Target, a cytochrome b5 heme-binding domain-containing protein from Smittium: MPVASNKESGNRRLPRFARLKPGHSHLDWIKLTTSNVDLRGVDSIRPYSLEEVSKHNKRSDCWMIINNRIYNVTPYLPFHPGGKGELMRAAGKDGTQLFMEYHSWVNPHSMLKACLVGFLS

Starting design, a 67-residue minibinder: QLSLAQQFERMYKNMGKTPEDYERLLDRIEDAIENEGGSLSKKELYQLIDMFNVFSAEYELAKAAAQ

Modelled complex:
């Protein structure tokens, strides 16, 4: 596929080495979070201890604390451009610094509101 | 001094939010990925790709709003 010879929309404009997996653009994430799909996986929003959050540290069950809010980031992992491995560095932990290093221009709550499970107590 | 990601963040914060503004920003980020991508660290490259991905979504929404 010719690079830069066609003005493709979205991520497909980028060279092949920089493209995201089809269906996993940020626009696709926005569409998912505005759907009625349950992305939280919990019955209610409540406080959690660090110890409780730390149990959610697997690729199949991944929580992350950002600015004292706790998010189920499991459904987000496939949408992350750097892959699941970078996000897993903060799995079950406070990932505020990691988030700000990669996404300083993004409001974390606006991005992850649909995945909110609680707050750190 | 400023990293490429920091430069693009400044552009984003200082620009209007019309489709044309997004087009200029996205063109700049795309050029940086194509021209500098091989010399960037993995982290820096992912930051630029992430920026392009996020701003592309905003661009599509801005186009839809402008009709």
């Amino acid at each position: 596929m010719p690079v830069a010879s066609n003005k493709e929309s979205g991520n497909r404009r980028l060279p092949r080495f920089a493209r995201l997996k089809p269906g996993h653009s940020h626009l696709d994430w926005i569409k998912l979070t505005t759907s009625n799909v349950d992305l939280r996986g919990v019955d209610s929003i409540r406080p959690y201890s660090l110890e409780e959050v730390s149990k959610h540290n697997k690729r199949s069950d991944c929580w992350m604390i950002i600015n004292n809010r706790i998010y189920n980031v499991t459904p987000y992992l496939p949408f992350h451009p750097g892959g699941k491995g970078e996000l897993m560095r903060a799995a079950g932990k406070d990932g505020t610094q990691l988030f700000m290093e990669y996404h300083s221009w993004v409001n974390p709550h606006s991005m992850l509101k649909a995945c909110l499970v609680g707050f750190l107590s | 001094q400023l990293s490429l990601a920091q430069q693009f963040e400044r552009m984003y914060k200082n620009m209007g939010k019309t489709p044309e503004d997004y087009e200029r920003l996205l063109d700049r980020i795309e050029d940086a990925i194509e021209n500098e991508g091989g010399s960037l660290s993995k982290k820096e490259l992912y930051q630029l790709i992430d920026m392009f991905n996020v701003f592309s979504a905003e661009y599509e929404l801005a186009k839809a709003a402008a009709q």

The site has two main patches. Binder helix 2 lies against target Arg13, Leu14, Pro15 and Phe17, while helix 3 crosses a surface formed by target His26, Leu27, Pro81 and the stretch from Glu101 to Trp105. All structures and binding effects here are computed judgments of a modelled interface, not measurements. Each round starts from the best design so far, which I call the baseline.

Round 1 changes binder Val54, which rests against target His26, to Ala. Here's the deal with this variant: it is predicted to bind far worse. No reliable binding arrangement emerges, perhaps because alanine is too short to fill the space against the histidine. Val54 stays.

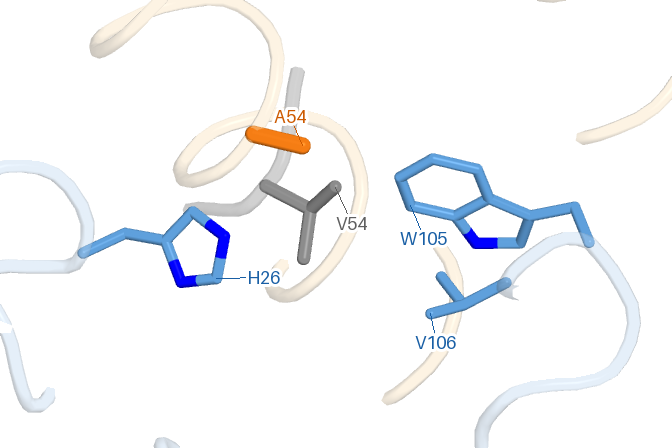
Val54 to Ala near target His26, Trp105 and Val106, with the old side chain gray, the new one orange and target residues blue. Only one of the repeated predictions is pictured each time, with dashes for its possible hydrogen bonds; the text counts only contacts that most of the models share.

Round 2 changes binder Glu9 to Leu in helix 1, where the glutamate hydrogen-bonds to target Ser104 and touches Trp105. Once this change is made, the modelled interaction is strengthened. Leucine gives up the hydrogen bond but stays on Trp105, which now also meets binder Gln47 and Val54 and hydrogen-bonds to Asp50. A nonpolar neighbour probably suits the indole ring better. Leu9 joins the baseline.

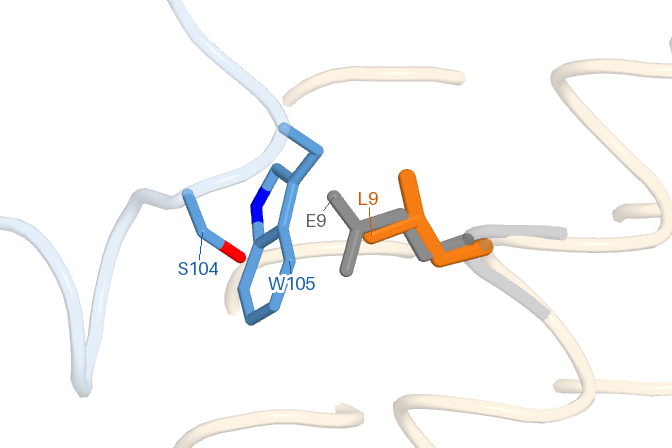
Glu9 to Leu beside target Ser104 and Trp105.

Round 3 changes binder Leu45, a helix 3 contact for target Phe17, to Glu. This variant is predicted to be affinity-lowering. Glu45 finds no stable partner, the binder shifts, and its Asp27 and Glu30 lose their salt bridges to target Arg13. A carboxylate is likely a poor cover for a phenyl ring, so Leu45 stays.

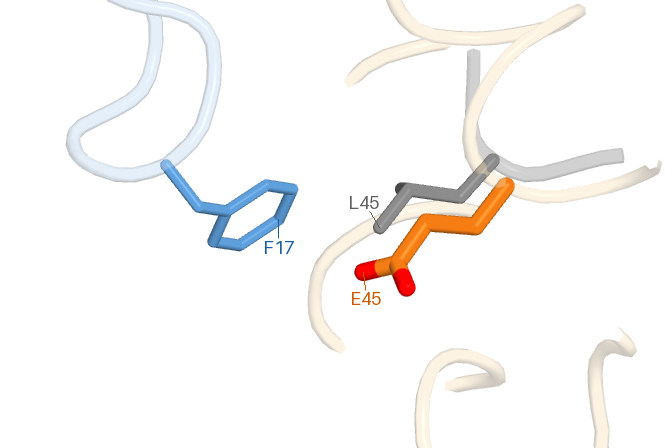
Leu45 to Glu beside target Phe17.

Round 4 changes binder Phe52 to Ser, replacing a helix 3 ring that lies against target Gly10, Arg13 and Leu14. With the binder modified this way, its computed affinity rises. Serine only grazes Gly10 and Leu14, but binder Leu26, Asp27 and Glu30 pick up target Arg12, Asp27 through a salt bridge. Removing bulk may let this target segment settle against helix 2. Ser52 is carried forward.

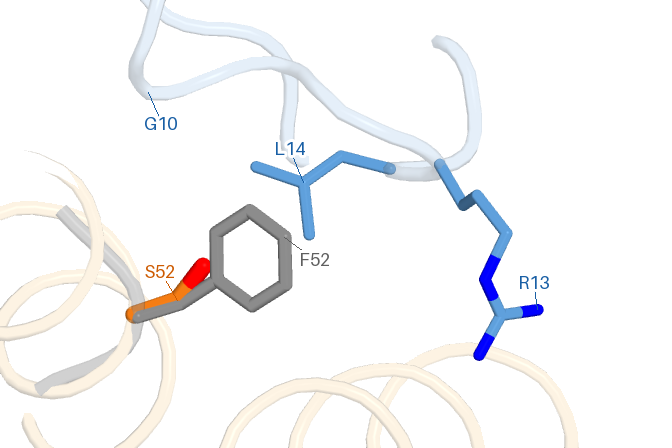
Phe52 to Ser near target Gly10, Arg13 and Leu14.

Round 5 combines binder Ile33 to Glu, Lys43 to Gln and Val54 to Ile. On the target, Ile33 touches Pro15 and Phe17, Lys43 pairs with Glu101 and touches Tyr102, and Val54 meets His26, Trp105 and Val106. The upshot is much worse predicted binding. The binder shifts and loses its Arg12 contacts, Glu33 misses Phe17, Ile54 misses Val106, and Gln43 trades the salt bridge for a hydrogen bond. Any of these could contribute, and none of the changes is kept.

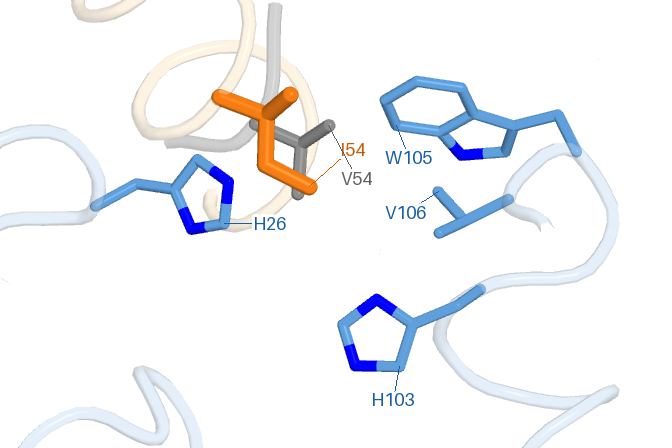
Val54 to Ile among target His26, His103, Trp105 and Val106.

Round 6 changes binder Tyr46 to Phe, Phe55 to Trp and Leu61 to Glu, at helix 3 positions touching target Gly82, Trp105 and Leu27, respectively. Once these are made, the modelled interaction is badly undermined. Phe46 keeps Gly82 and adds Tyr102, but Trp55 and Glu61 make no lasting contact. Lost nonpolar packing is a plausible cause, though the changes cannot be separated. The baseline stands.

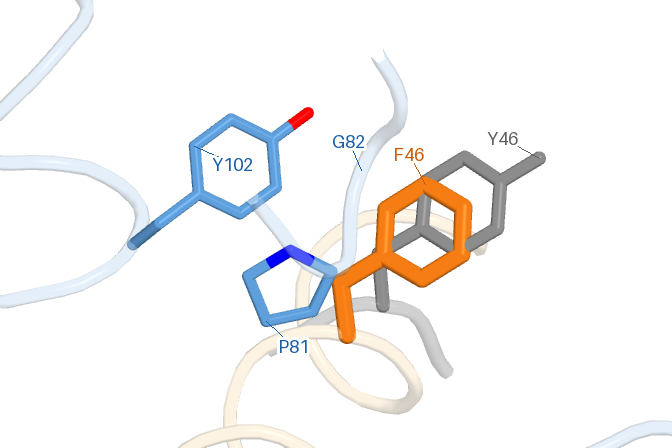
Tyr46 to Phe near target Pro81, Gly82 and Tyr102.

Round 7 changes binder Asp50 to Asn. The aspartate, midway along helix 3, sits against target Pro81 and hydrogen-bonds to His103 and Trp105. The variant is computed to be strongly affinity-lowering. Asn50 still touches all three, but its hydrogen bond goes to the backbone of target Tyr102. It seems to surrender the original bonds without adding enough packing to compensate, and it is dropped.

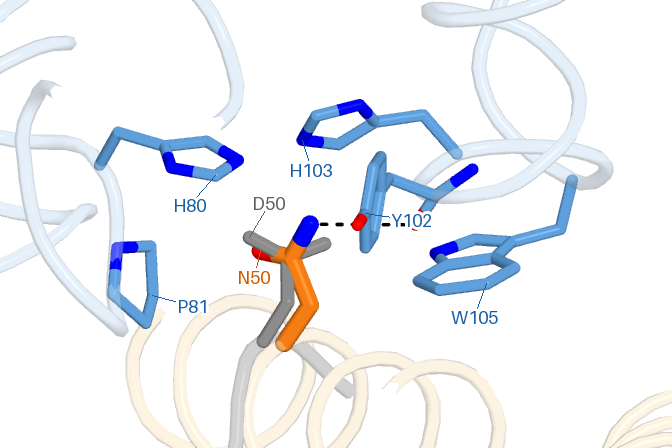
Asp50 to Asn among target Pro81, Tyr102, His103 and Trp105.

Round 8 changes binder Ser52, which lightly brushes target Gly10 and Leu14, to Val. With this modification, predicted affinity falls. Valine rests on Leu14, but binder Ile33 loses target Phe17 and binder Tyr59 loses target Arg12. Serine stays, and its lead over both phenylalanine and valine suggests that this position prefers something small and polar.

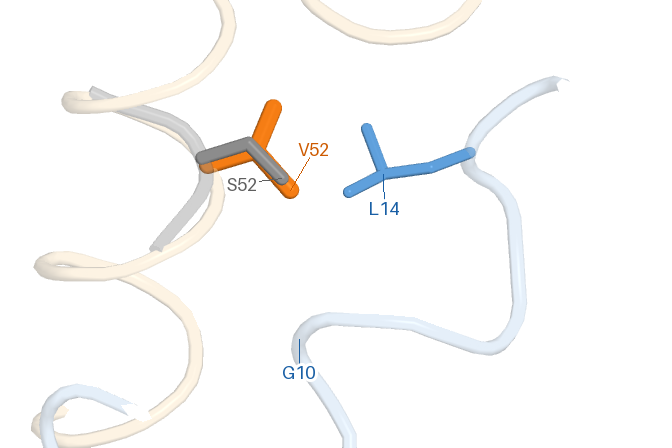
Ser52 to Val near target Gly10 and Leu14.

Round 9 changes binder Met51, another helix 3 neighbour of target Trp105, to Ile. Here's how that goes: expected binding is far worse. The binder cannot be placed with confidence. Both residues are hydrophobic, so shape may be the issue, with flexible methionine fitting the ring where branched isoleucine cannot. Met51 stays.

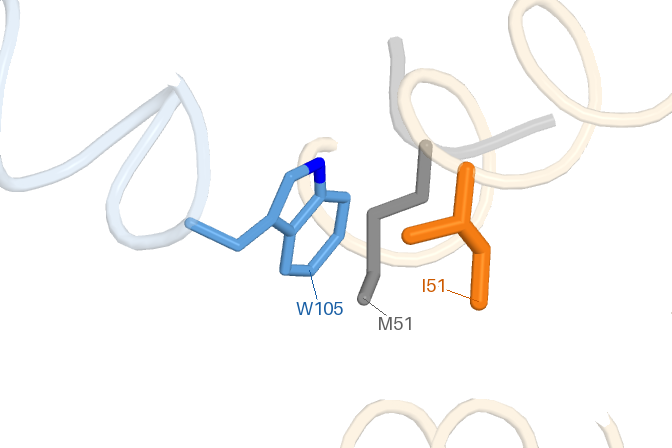
Met51 to Ile beside target Trp105.

Round 10 combines binder Gln47 to Leu, Asp50 to His and Glu60 to Ala. Gln47 hydrogen-bonds to the backbone of target Glu101, Asp50 bonds to target His103 and Trp105, and Glu60 leans on target Leu27. With all three in place, the predicted interaction is severely weakened. There is no dependable complex to inspect, so disrupted hydrogen bonding is only a guess. The set is discarded.

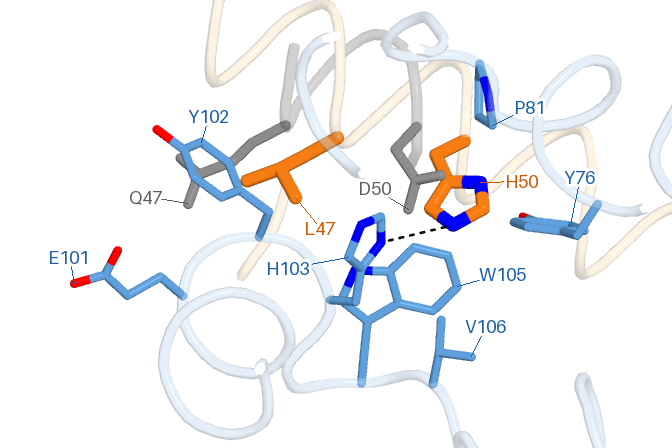
Asp50 to His and Gln47 to Leu near target Pro81, Glu101, Tyr102, His103 and Trp105.

Round 11 changes binder Ala57, tucked against target His26 and Leu27, to Lys. This variant is predicted to be sharply affinity-lowering. No convincing docked position appears, probably because a long, charged side chain has no room where helix 3 comes so close to the target. Ala57 stays.

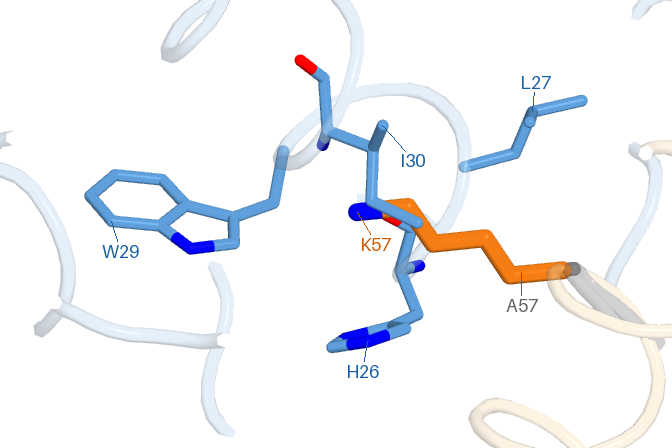
Ala57 to Lys, overlaid on the baseline's pose, near target His26, Leu27, Trp29 and Ile30.

Round 12 changes binder Asp27 to Lys, Phe55 to Trp and Ala57 to Arg. On the target, Asp27 pairs with Arg12 and Arg13, Phe55 touches Trp105, and Ala57 meets His26 and Leu27. With the binder so modified, computed affinity falls steeply. Its placement becomes uncertain. Charge repulsion at 27 and crowding at 55 or 57 are all plausible, and none of the changes is kept.

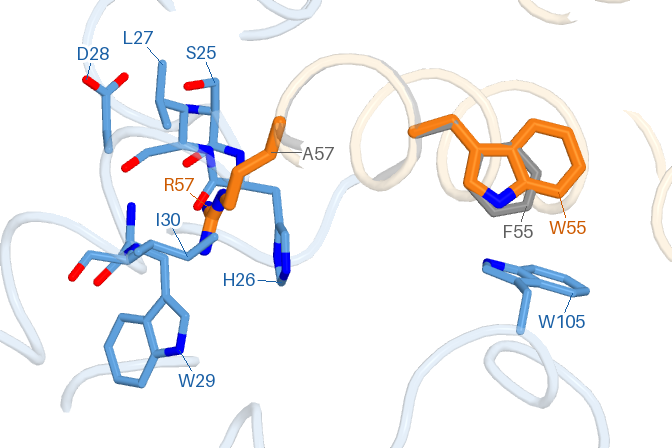
Ala57 to Arg and Phe55 to Trp, overlaid on the baseline's pose, near target His26, Leu27 and Trp105.

Round 13 changes binder Phe55 to Tyr, Ser56 to Ala and Glu60 to Gln. Phe55 lies on target Trp105, Ser56 skims target Ser9 and Gly10, and Glu60 touches target Leu27. The verdict on this trio is far worse predicted binding. These conservative swaps leave no trustworthy complex, so contacts cannot explain the drop. The baseline stands.

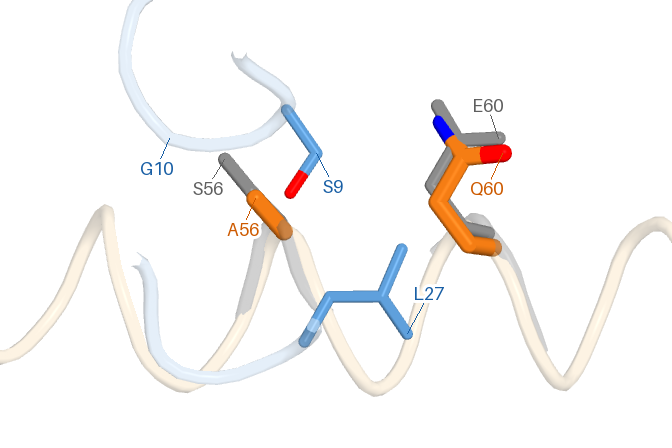
Glu60 to Gln and Ser56 to Ala, overlaid on the baseline's pose, near target Ser9, Gly10 and Leu27.

Round 14 changes binder Glu30 to Tyr, Asp50 to Phe and Asn53 to Ser. On the target, Glu30 pairs with Arg12 and Arg13, Asp50 bonds to His103 and Trp105, and Asn53 touches Leu20 and Ser25 and bonds to the His26 backbone. Once these are made, the modelled interaction is strengthened.

Tyr30 lies along target Gly10, Arg13 and Leu14, Phe50 nestles among Pro81, His103, Trp105 and Val106, and Ser53 touches Pro81. The binder shifts, losing contacts with target Arg12 while its Glu34 and Lys42 gain salt bridges to target Arg13 and Glu86, respectively. Aromatic packing may more than repay the lost polar bonds, but no single change can take the credit. All three enter the baseline.

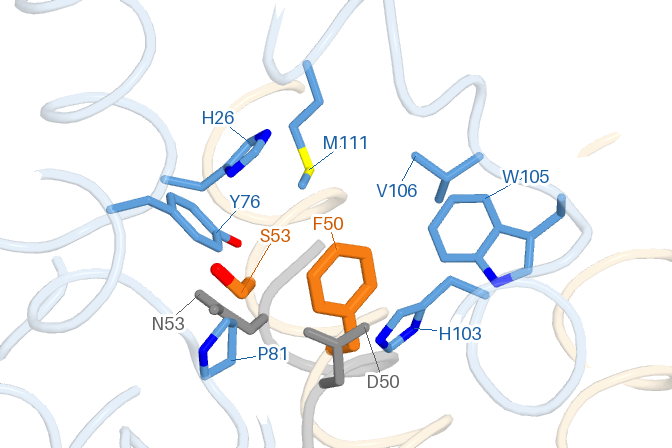
Asp50 to Phe and Asn53 to Ser among target His26, Pro81, His103, Trp105 and Val106.

Round 15 changes binder Tyr59, late in helix 3 and only just reaching target Val3, to Phe. The variant is computed to be strongly affinity-lowering. Phe59 has no consistent partner, and binder Tyr30, Glu34 and Ile49 lose packing on target Gly10, Arg13 and Phe17, respectively. The tyrosine's own faint contact doesn't explain so large an effect, which may be indirect. Tyr59 stays.

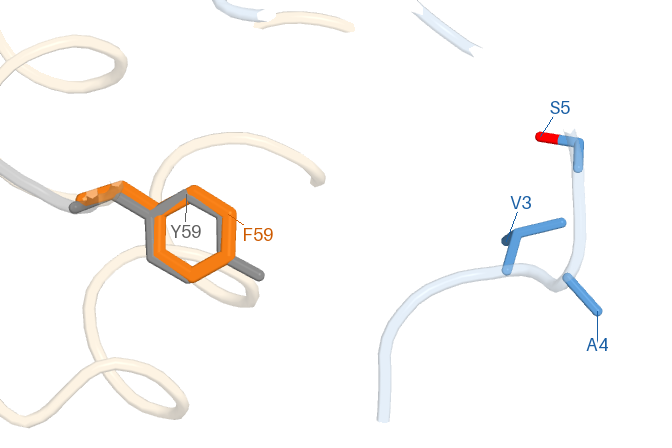
Tyr59 to Phe near target Val3, Ala4 and Ser5.

Round 16 changes binder Glu23 to Arg, Tyr46 to Phe and Ile49 to Lys. On the target, Glu23 grazes Val3, Tyr46 touches Phe17, Gly82, Glu86 and Tyr102, and Ile49 meets Phe17, Ala18 and Pro81. With these modifications, predicted affinity falls a long way. Arg23 has no steady partner, Phe46 swaps Phe17 for His80, and Lys49 keeps only Phe17. The binder also shifts, breaking its Asp27 salt bridge to target Arg13. Charge in the nonpolar spot at 49 is a reasonable suspect, though it is not tested alone. The set is dropped.

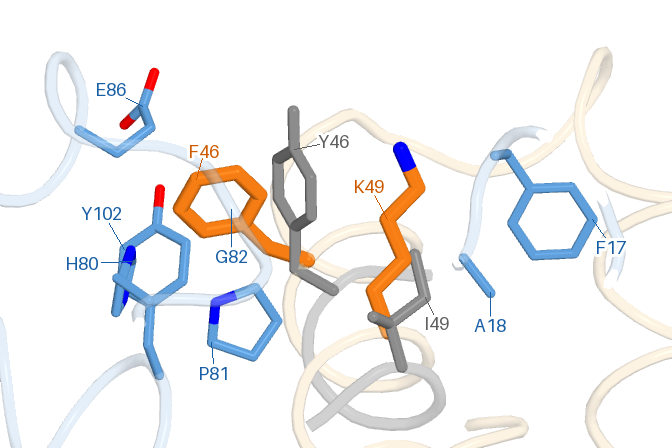
Tyr46 to Phe and Ile49 to Lys near target Phe17, Ala18, Pro81, Glu86 and Tyr102.

The best design overall comes from round 14 and is predicted to bind far better than the start, with a confidently modelled interface. It carries Glu9 to Leu, Glu30 to Tyr, Asp50 to Phe, Phe52 to Ser and Asn53 to Ser.

Final sequence: QLSLAQQFLRMYKNMGKTPEDYERLLDRIYDAIENEGGSLSKKELYQLIFMSSVFSAEYELAKAAAQ

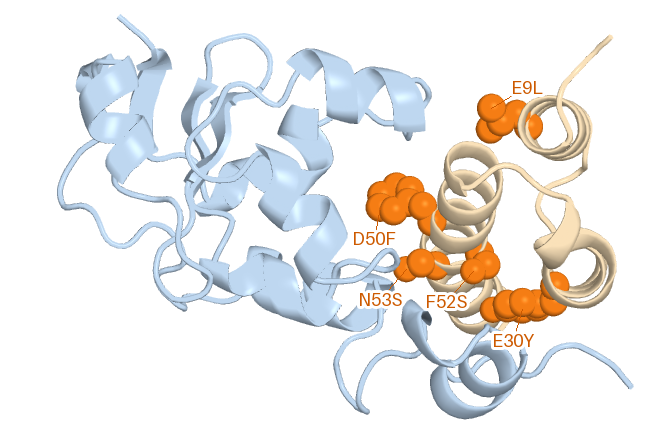
The final complex, with the target pale blue, the binder pale orange and side chains that differ from the start as orange spheres.

So what does this target want? The predictions favor a nonpolar collar around target Trp105, built from binder Leu9, Met51, Val54 and Phe55, plus Phe50 when it arrives with Tyr30 and Ser53. They also favor hydrophobic cover for target Phe17 from binder Leu45, Tyr46 and Ile49, a small polar residue at 52, and a small one at 57 against target His26 and Leu27. Around that core, the best model matches charges, with binder Asp27, Asp31 and Glu34 facing target Arg13 and binder Lys42 facing target Glu86.

The predictions disfavor glutamate at binder position 45, long basic residues at 57, bulk at 52 and shrinking Val54. Be wary of swaps that look harmless, too: Met51 to Ile, Asp50 to Asn and Tyr59 to Phe each carry a large predicted cost on their own.